User: How does a nanobody grip a helical surface that mixes acidic side chains with aromatic and aliphatic ones? The target is a phage gp6-like head-tail connector protein from Carnobacteriaceae.

Target: MNTNDLIAELLPKVKRHLRITWEYQDDEVKDMVEEGMAYFESIAGPCDFEQGLALTLLKDYCRYYWNGSVSFFEENYRHMLLNLQITNAKKRVER

Starting nanobody: QVQLQESGGGLVQPGGSLRLSCSASGSTSGIFAMGWYRQALGKQRELVANIFKSGRAKYIDSVKGRFTISRDNAKNMVYLQMNSLKPEDTAVYFCNARGFSGGLRFGIYEYWGQGTQVTVSS

Structure prediction before any mutation:
């Protein structure tokens, strides 16, 4: 699945998490999703955003971002971010 | 830690074309978006076009249909094809990149090139 297809799949999930029911901001939400994907990949390497911890973190990152609070996200989610790093490192070694 | 280098500016007649290029070097793995801004004499720098790693691109209204941004992720290059140039497009054009550092310290880092002059005059 290419990145654009993944973003299109994630868009309704993120909108639902944020309780966004309108479409005129879809481009803004897509920008936020792609930025969030880049954030998690920069700290933890390749992520599976279709499910699990990476999806959970992405949705919560977007909620913080949408509410103007993203600067607090890393501190509040530090333990989960470390778990993401560990989980992704284990997947790379097992392959 | 990222360096941006623009090229392709110059003097051109109205209706002409130019292609700007920007290469990114250094710690580029965290870059998620690149783009072009421009600054005309006596004015504030403004966004012209932005492109995400995915290929999604955005333009300001005044350049839609005339300018095309594209990127080559493997080469860390971004291009701006400028067609049907007008005198009001005269400005210094700056390459911009946005990315994350890759550590557990949140922050979007912005990087800027030195700029390249585009002059459209009859």
């Amino acid at each position: 699945m290419n990145t654009n297809d993944l973003i299109a799949e994630l868009l309704p999930k993120v909108k639902r998490h944020l309780r966004i029911t309108w479409e005129y901001q879809d481009d803004e939400v897509k920008d936020m999703v792609e930025e969030g994907m880049a954030y998690f990949e920069s700290i933890a390497g390749p992520c599976d955003f279709e499910q699990g911890l990476a999806l959970t973190l992405l949705k919560d990152y977007c909620r913080y971002y949408w509410n103007g609070s993203v600067s607090f996200f890393e501190e509040n989610y530090r333990h989960m971010l470390l778990n993401l790093q560990i989980t992704n490192a284990k997947k790379r070694v097992e392959r | 830690q990222v360096q941006l280098q623009e090229s392709g500016g110059g003097l051109v007649q109205p209706g002409g074309s130019l292609r700007l290029s920007c290469s990114a070097s250094g710690s580029t793995s965290g870059i998620f978006a690149m783009g072009w801004y421009r600054q005309a004499l006596g004015k504030q720098r403004e966004l012209v076009a932005n492109i995400f790693k995915s290929g999604r691109a955005k333009y300001i209204d005044s350049v839609k249909g005339r300018f095309t941004i594209s990127r080559d992720n493997a080469k860390n290059m971004v291009y701006l094809q400028m067609n049907s140039l007008k005198p009001e497009d005269t400005a210094v054009y700056f390459c911009n990149a946005r990315g994350f550092s890759g550590g557990l310290r949140f922050g979007i880092y912005e990087y800027w090139g030195q700029g390249t002059q585009v002059t459209v005059s009859s």

Model: Carboxylates are costly to strip of water, so they generally need polar partners, while nonpolar patches need a close fit. At the start, the binder's CDR2 meets target D31 and E34, CDR1 lies against E35 and A38, and CDR3 reaches toward Y39 and L81. Numbering is sequential along each chain, not by an antibody scheme. All structures and binding effects here are computed, and however plausible, none is measured.

User: Binder F52, in CDR2, rests against target D31 and E34. What does F52H do?

Model: Predicted affinity falls. Histidine keeps E34 but loses D31, so the smaller, more polar ring probably covers this surface less well.

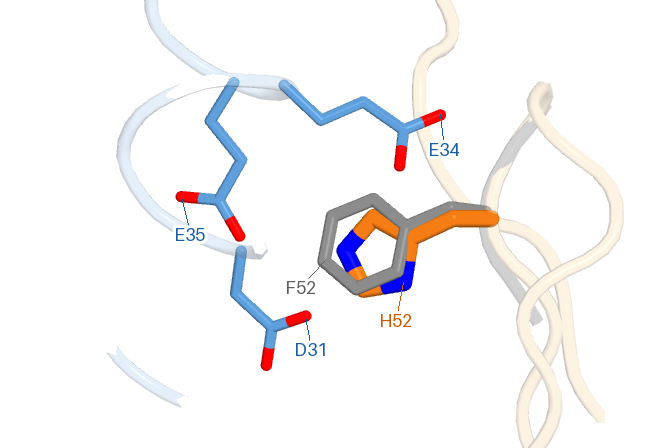
F52H beside target D31, E34 and E35, with the old side chain gray, the new one orange and target residues blue. Only one of the repeated predictions is pictured each time, with dashes for its possible hydrogen bonds; the description keeps to bonds found in a majority of the models.

User: Binder S54 touches target T3 and hydrogen-bonds to N4 and E34, while the backbone of R105 in CDR3 bonds to E74. What about S54G with R105K?

Model: The pair is inferior by the score. K105 retains its backbone bond, and G54 is left with just a backbone bond to E34. Losing the serine's contacts may be the cause, but the mutations aren't separated.

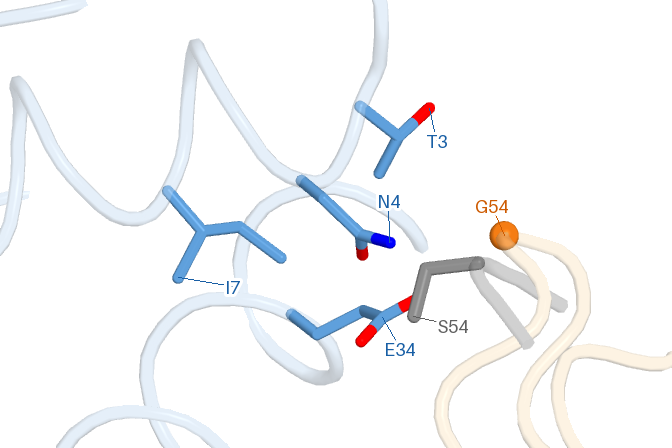
S54G near target T3, N4, I7 and E34.

User: Binder R56, also in CDR2, leans on target K30 and D31 and forms salt bridges with D31 and E34. How does R56Q fare?

Model: Predicted affinity is much lower, and no reliable binding arrangement emerges. Glutamine can hydrogen-bond, but presumably can't replace a positive charge between carboxylates.

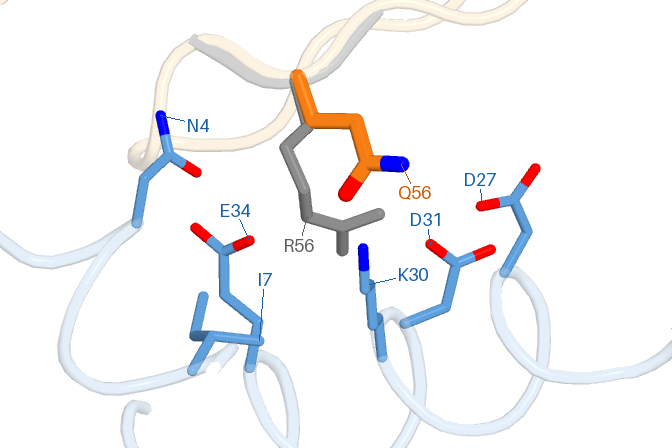
R56Q overlaid on the earlier design's pose, near target K30, D31 and E34.

User: And R56G, which removes that bridging side chain altogether?

Model: The modelled interaction gets far weaker, and the nanobody's placement is uncertain. Glycine offers neither charge nor reach, which likely leaves the acids without this partner.

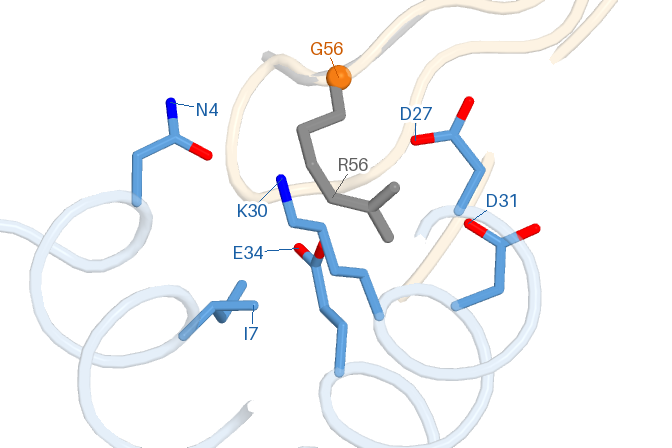
R56G superposed on the earlier design's pose, by target K30, D31 and E34.

User: Binder F32, in CDR1, lies against target E35 and A38, and F52 against D31 and E34. What if F32W and F52L come together?

Model: Predicted affinity drops sharply. There is no trustworthy complex to read contacts from. Enlarging one ring and removing the other may spoil the fit, though this design can't divide the blame.

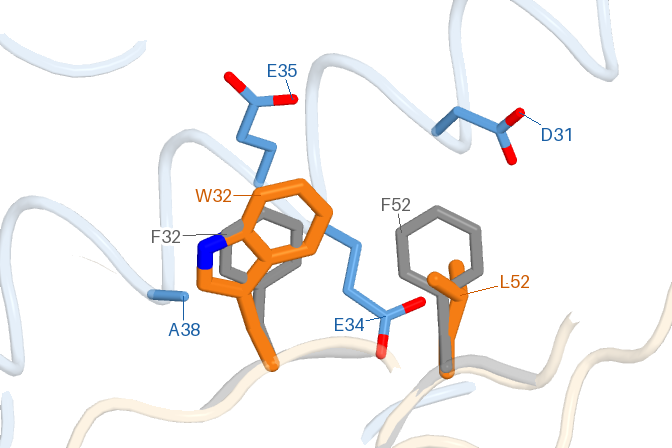
F32W and F52L placed on the earlier design's pose, with target D31, E34, E35 and A38.

User: What does R56M do to the position that bridges target D31 and E34?

Model: It is far inferior by the score, again without a dependable pose. Methionine is long and flexible but neutral. With glutamine and glycine, it suggests that arginine's charged tip is what matters.

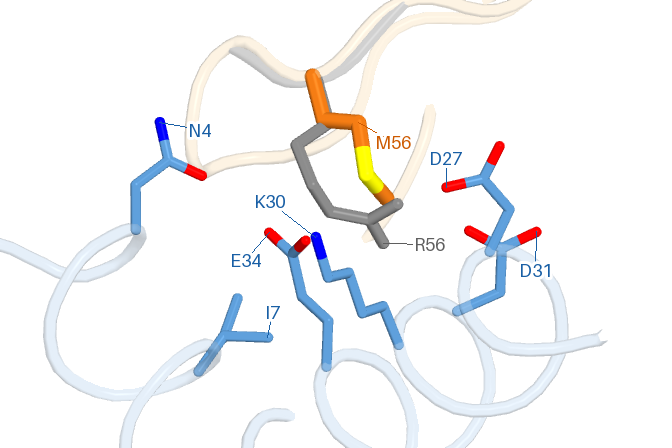
R56M overlaid on the earlier design's pose, near target K30, D31 and E34.

User: What about F32W alone, where phenylalanine meets target E35 and A38?

Model: Predicted affinity is lower. Tryptophan touches the same residues, and binder R56 gains a salt bridge to D27, so the contacts don't explain the decline. It is milder than with the pair, implying that F52L added harm there.

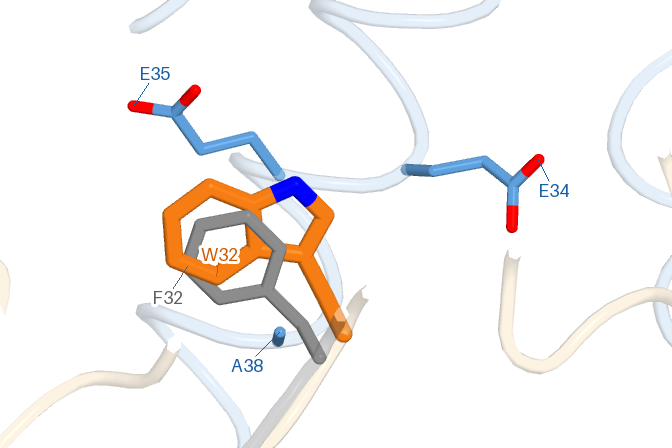
F32W beside target E34, E35 and A38.

User: S54T keeps a hydroxyl where serine meets target T3, N4 and E34. What happens?

Model: The modelled interaction gets weaker. Threonine touches T3 and E34 and still hydrogen-bonds to E34, but the backbone bonds to N4 and E34 disappear. Its extra methyl may nudge the loop out of position.

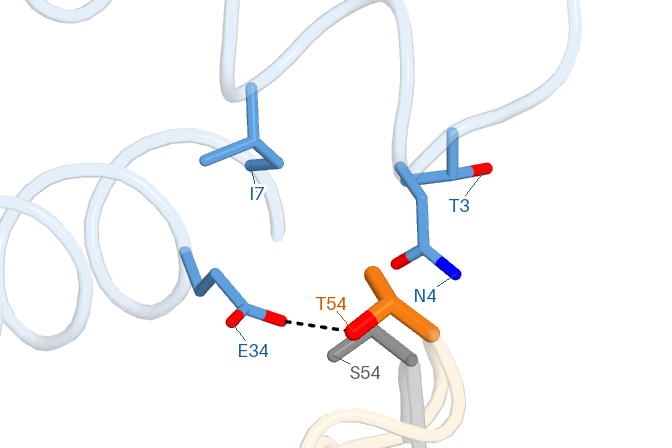
S54T among target T3, N4, I7 and E34.

User: Binder F106, in CDR3, sits among target Y39, Y61, V70 and E74, its backbone bonded to E74. How about F106Y?

Model: Predicted affinity rises, and this design becomes the baseline. The ring stays against Y39, Y61 and V70, the backbone bond persists, and a hydrogen bond to Y61 appears. The added hydroxyl seems to find a partner while preserving the aromatic fit.

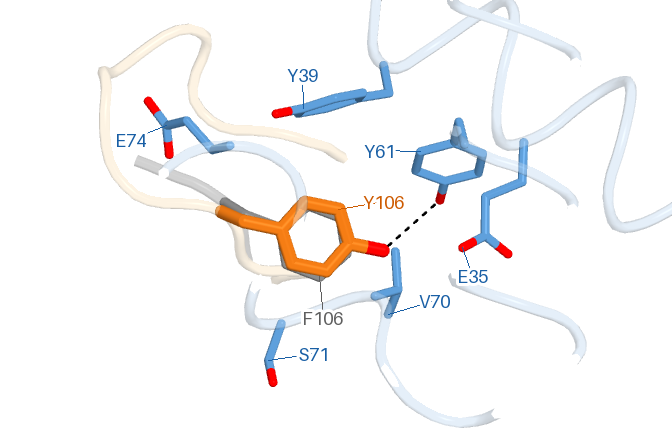
F106Y with target Y39, Y61, V70 and E74.

User: Binder G102, in CDR3, only grazes target S42. What does G102I do?

Model: It is inferior to the new baseline by the score. Isoleucine makes no more than the same glancing contact. Perhaps a branched residue restricts the loop's backbone while gaining nothing.

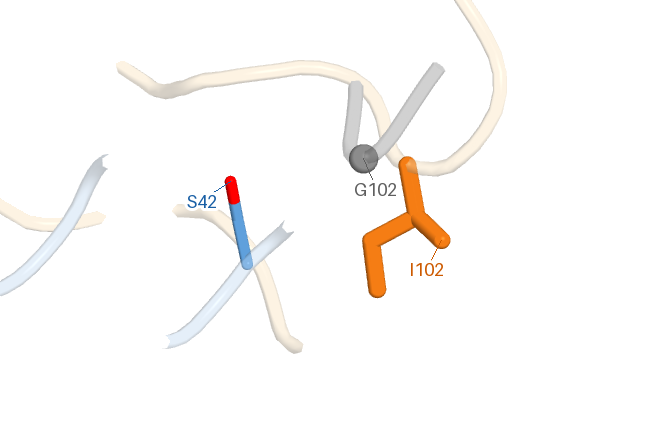
G102I beside target S42.

User: Binder F100, in the same loop, covers target E35, A38 and Y39. And F100W?

Model: Predicted affinity falls steeply. Tryptophan keeps A38 and Y39 and hydrogen-bonds to the E35 backbone, and binder R98 gains a salt bridge to E35. However, neither W100 nor binder I108 now rests against E35, so the larger ring may disrupt a close fit.

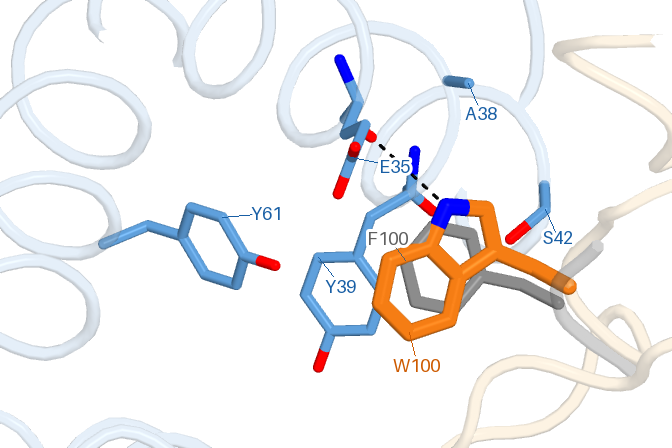
F100W near target E35, A38, Y39, S42 and Y61.

User: In the baseline, I108 of CDR3 lies against target E35. What comes of I108R?

Model: The modelled interaction gets stronger, so R108 joins Y106 in the baseline. Arginine keeps the contact and adds a salt bridge to E35, probably giving that carboxylate the partner isoleucine couldn't supply.

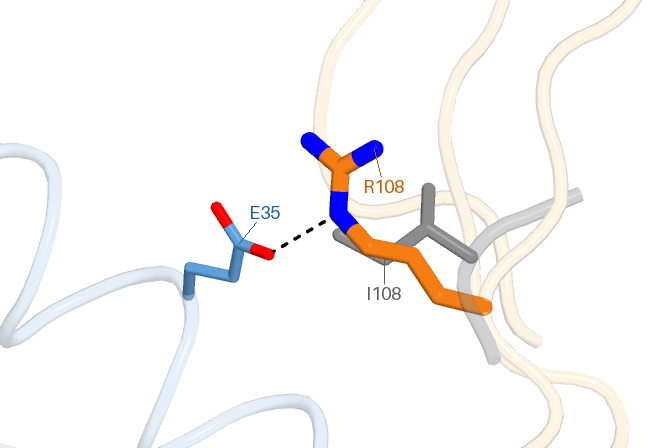
I108R beside target E35.

User: F52R puts arginine where the ring meets target D31 and E34. How does that fare?

Model: Predicted affinity is far lower. R52 touches both acids and forms a salt bridge with D31, and binder L104 gains contact with I43. But S54 loses a hydrogen bond to N4, and R108 no longer lies against E35. With binder R56 and K58 already serving D31, more charge may be a poor trade for the ring.

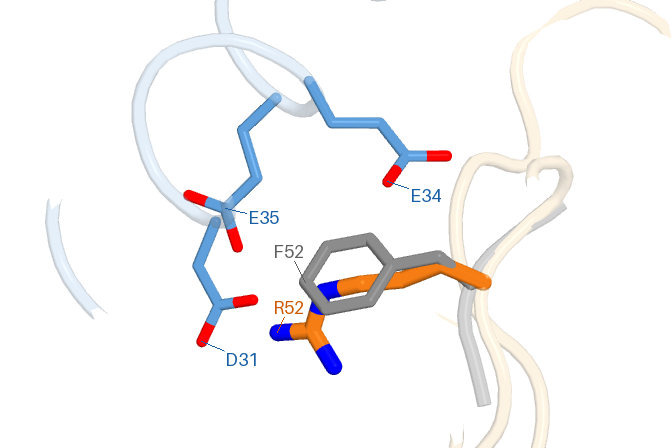
F52R near target D31, E34 and E35.

User: What about F32Q, a polar replacement for the ring against target E35 and A38?

Model: By the score, it is greatly inferior. Glutamine touches only A38, and binder R108 also loses its close fit against E35. Given the tryptophan result, this spot seems to favor a ring of phenylalanine's size.

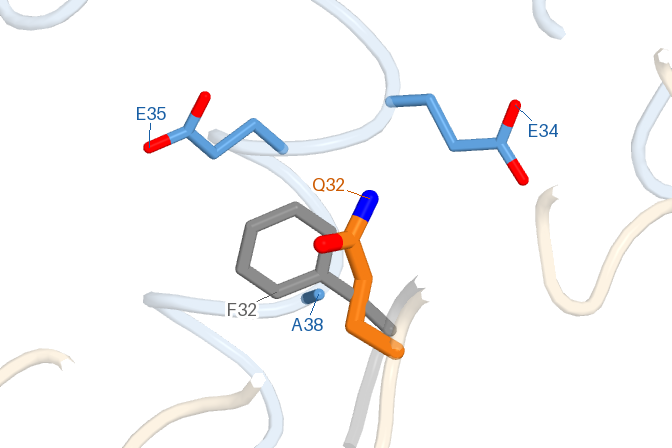
F32Q beside target E34, E35 and A38.

User: Baseline S54 touches target T3 and hydrogen-bonds to N4 and E34. What does S54R do?

Model: Predicted affinity falls. Arginine keeps T3, adds a backbone bond to it, reaches M37 and forms a salt bridge with E41, but gives up the bonds to N4 and E34. Serine's compact network appears to be worth more.

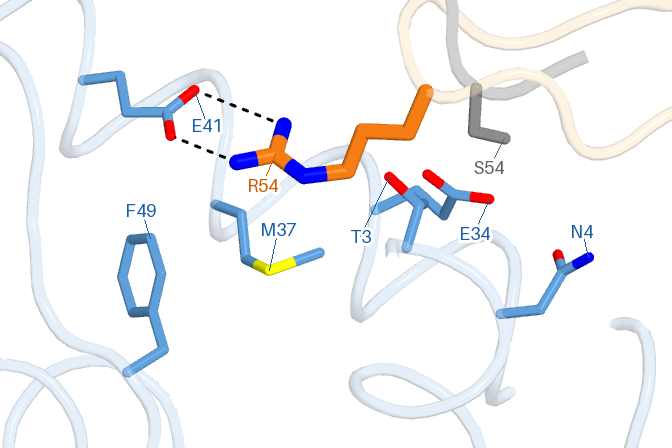
S54R with target T3, N4, E34, M37 and E41.

User: In the baseline's CDR3, L104 touches target L81 and R105 bonds to E74 through its backbone. What about L104F with R105G?

Model: Predicted affinity is higher, and both mutations enter the baseline. F104 spreads across I43, E74, R78, L81, L82 and Q85, while G105 keeps the backbone bond, which needs no side chain. The ring may fill this partly hydrophobic patch better, and glycine may help the loop settle, but neither can be credited alone.

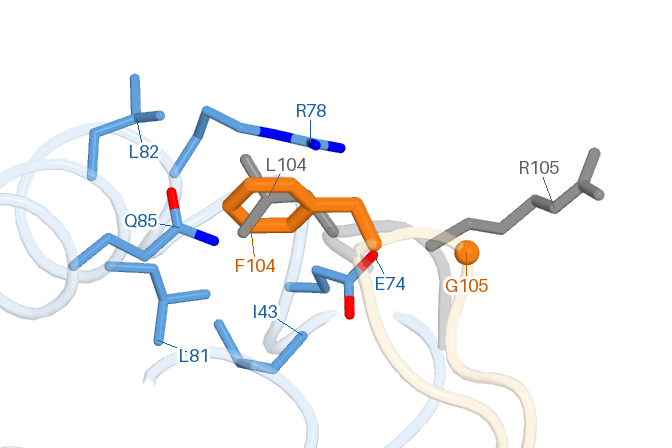
L104F and R105G by target I43, E74, R78, L81, L82 and Q85.

User: What happens to that patch, from target I43 to Q85, with F104D?

Model: The modelled interaction gets weaker. Aspartate makes no lasting contact, and neighboring hydrogen bonds vanish too: binder G103 to S42, G105 to E74 and Y106 to Y61. A short, charged side chain likely can't anchor the loop on these nonpolar residues.

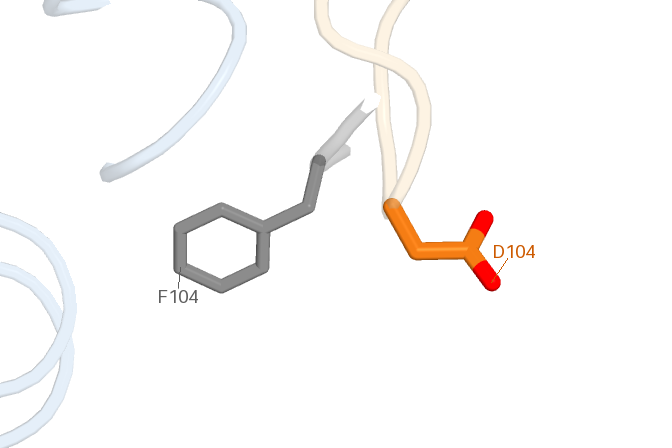
F104D with the old binder laid onto the new pose, where no target residue is near enough to draw.

User: Binder K53, in CDR2, just brushes target E34, and F52 rests on D31 and E34. How do F52R and K53T fare together?

Model: They are far inferior by the score. R52 forms a salt bridge with D31, and T53 hydrogen-bonds to E34. Binder Y106 gains contact with Y61 and E74, and R108 bonds to Y65, yet S54 again loses a bond to N4. F52R is the likely cause, given its earlier result alone.

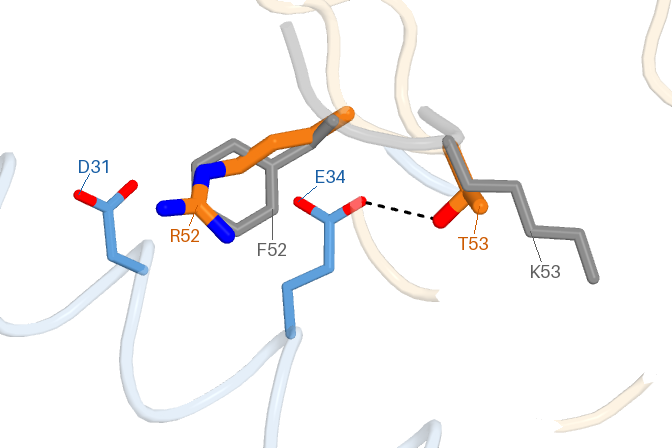
F52R and K53T near target D31 and E34.

User: Binder E110, in CDR3, has no persistent target contact. What if E110N accompanies F52R, which replaces the ring against D31 and E34?

Model: Predicted affinity falls a long way. N110 stays clear of the target, and R52 again pairs with D31. Binder K53, S54 and R56 pick up contacts with E34, N4 and D27 respectively, but S54 loses T3 and a bond to N4, and R108 loses its fit against E35. This repeats the pattern of F52R, leaving the effect of E110N unknown.

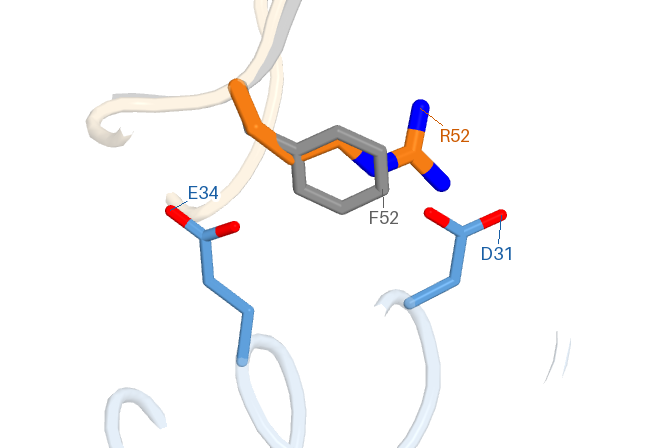
F52R beside target D31 and E34.

User: Which design is best overall?

Model: The one carrying L104F, R105G, F106Y and I108R, all in CDR3. Its predicted affinity is far higher than the starting design's, and its interface is modelled with confidence.

Final nanobody: QVQLQESGGGLVQPGGSLRLSCSASGSTSGIFAMGWYRQALGKQRELVANIFKSGRAKYIDSVKGRFTISRDNAKNMVYLQMNSLKPEDTAVYFCNARGFSGGFGYGRYEYWGQGTQVTVSS

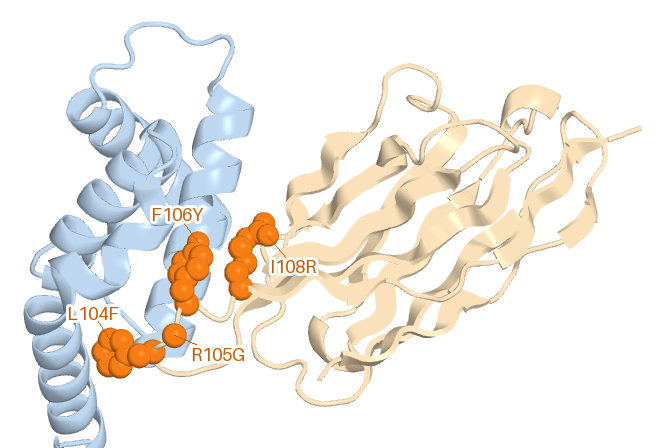
The whole final complex, with the target pale blue, the binder pale orange and side chains that differ from the start as orange spheres.

User: So what does this target want from a binder?

Model: The predictions favor positive charge at particular sites: binder R56 between target D31 and E34, K58 beside D31, and R108 at E35. They favor phenylalanine at binder positions 32, 52 and 100, lying along the helix from D31 to Y39, and a small serine at 54 bonding to N4 and E34.

Further along CDR3, they favor Y106 hydrogen-bonded to target Y61, and F104, paired with G105, over the patch around I43, L81 and L82. Backbone bonds to S42 and E74 support that loop, and glycine is preferred to isoleucine at 102.

They disfavor neutral replacements for R56, tryptophan at 32 or 100, smaller or polar substitutes at 32 and 52, bulkier residues at 54, and aspartate at 104. Above all, an extra salt bridge does not by itself raise predicted affinity: at 52 and 54 it comes at the expense of an existing fit, whereas at 108 it adds to one.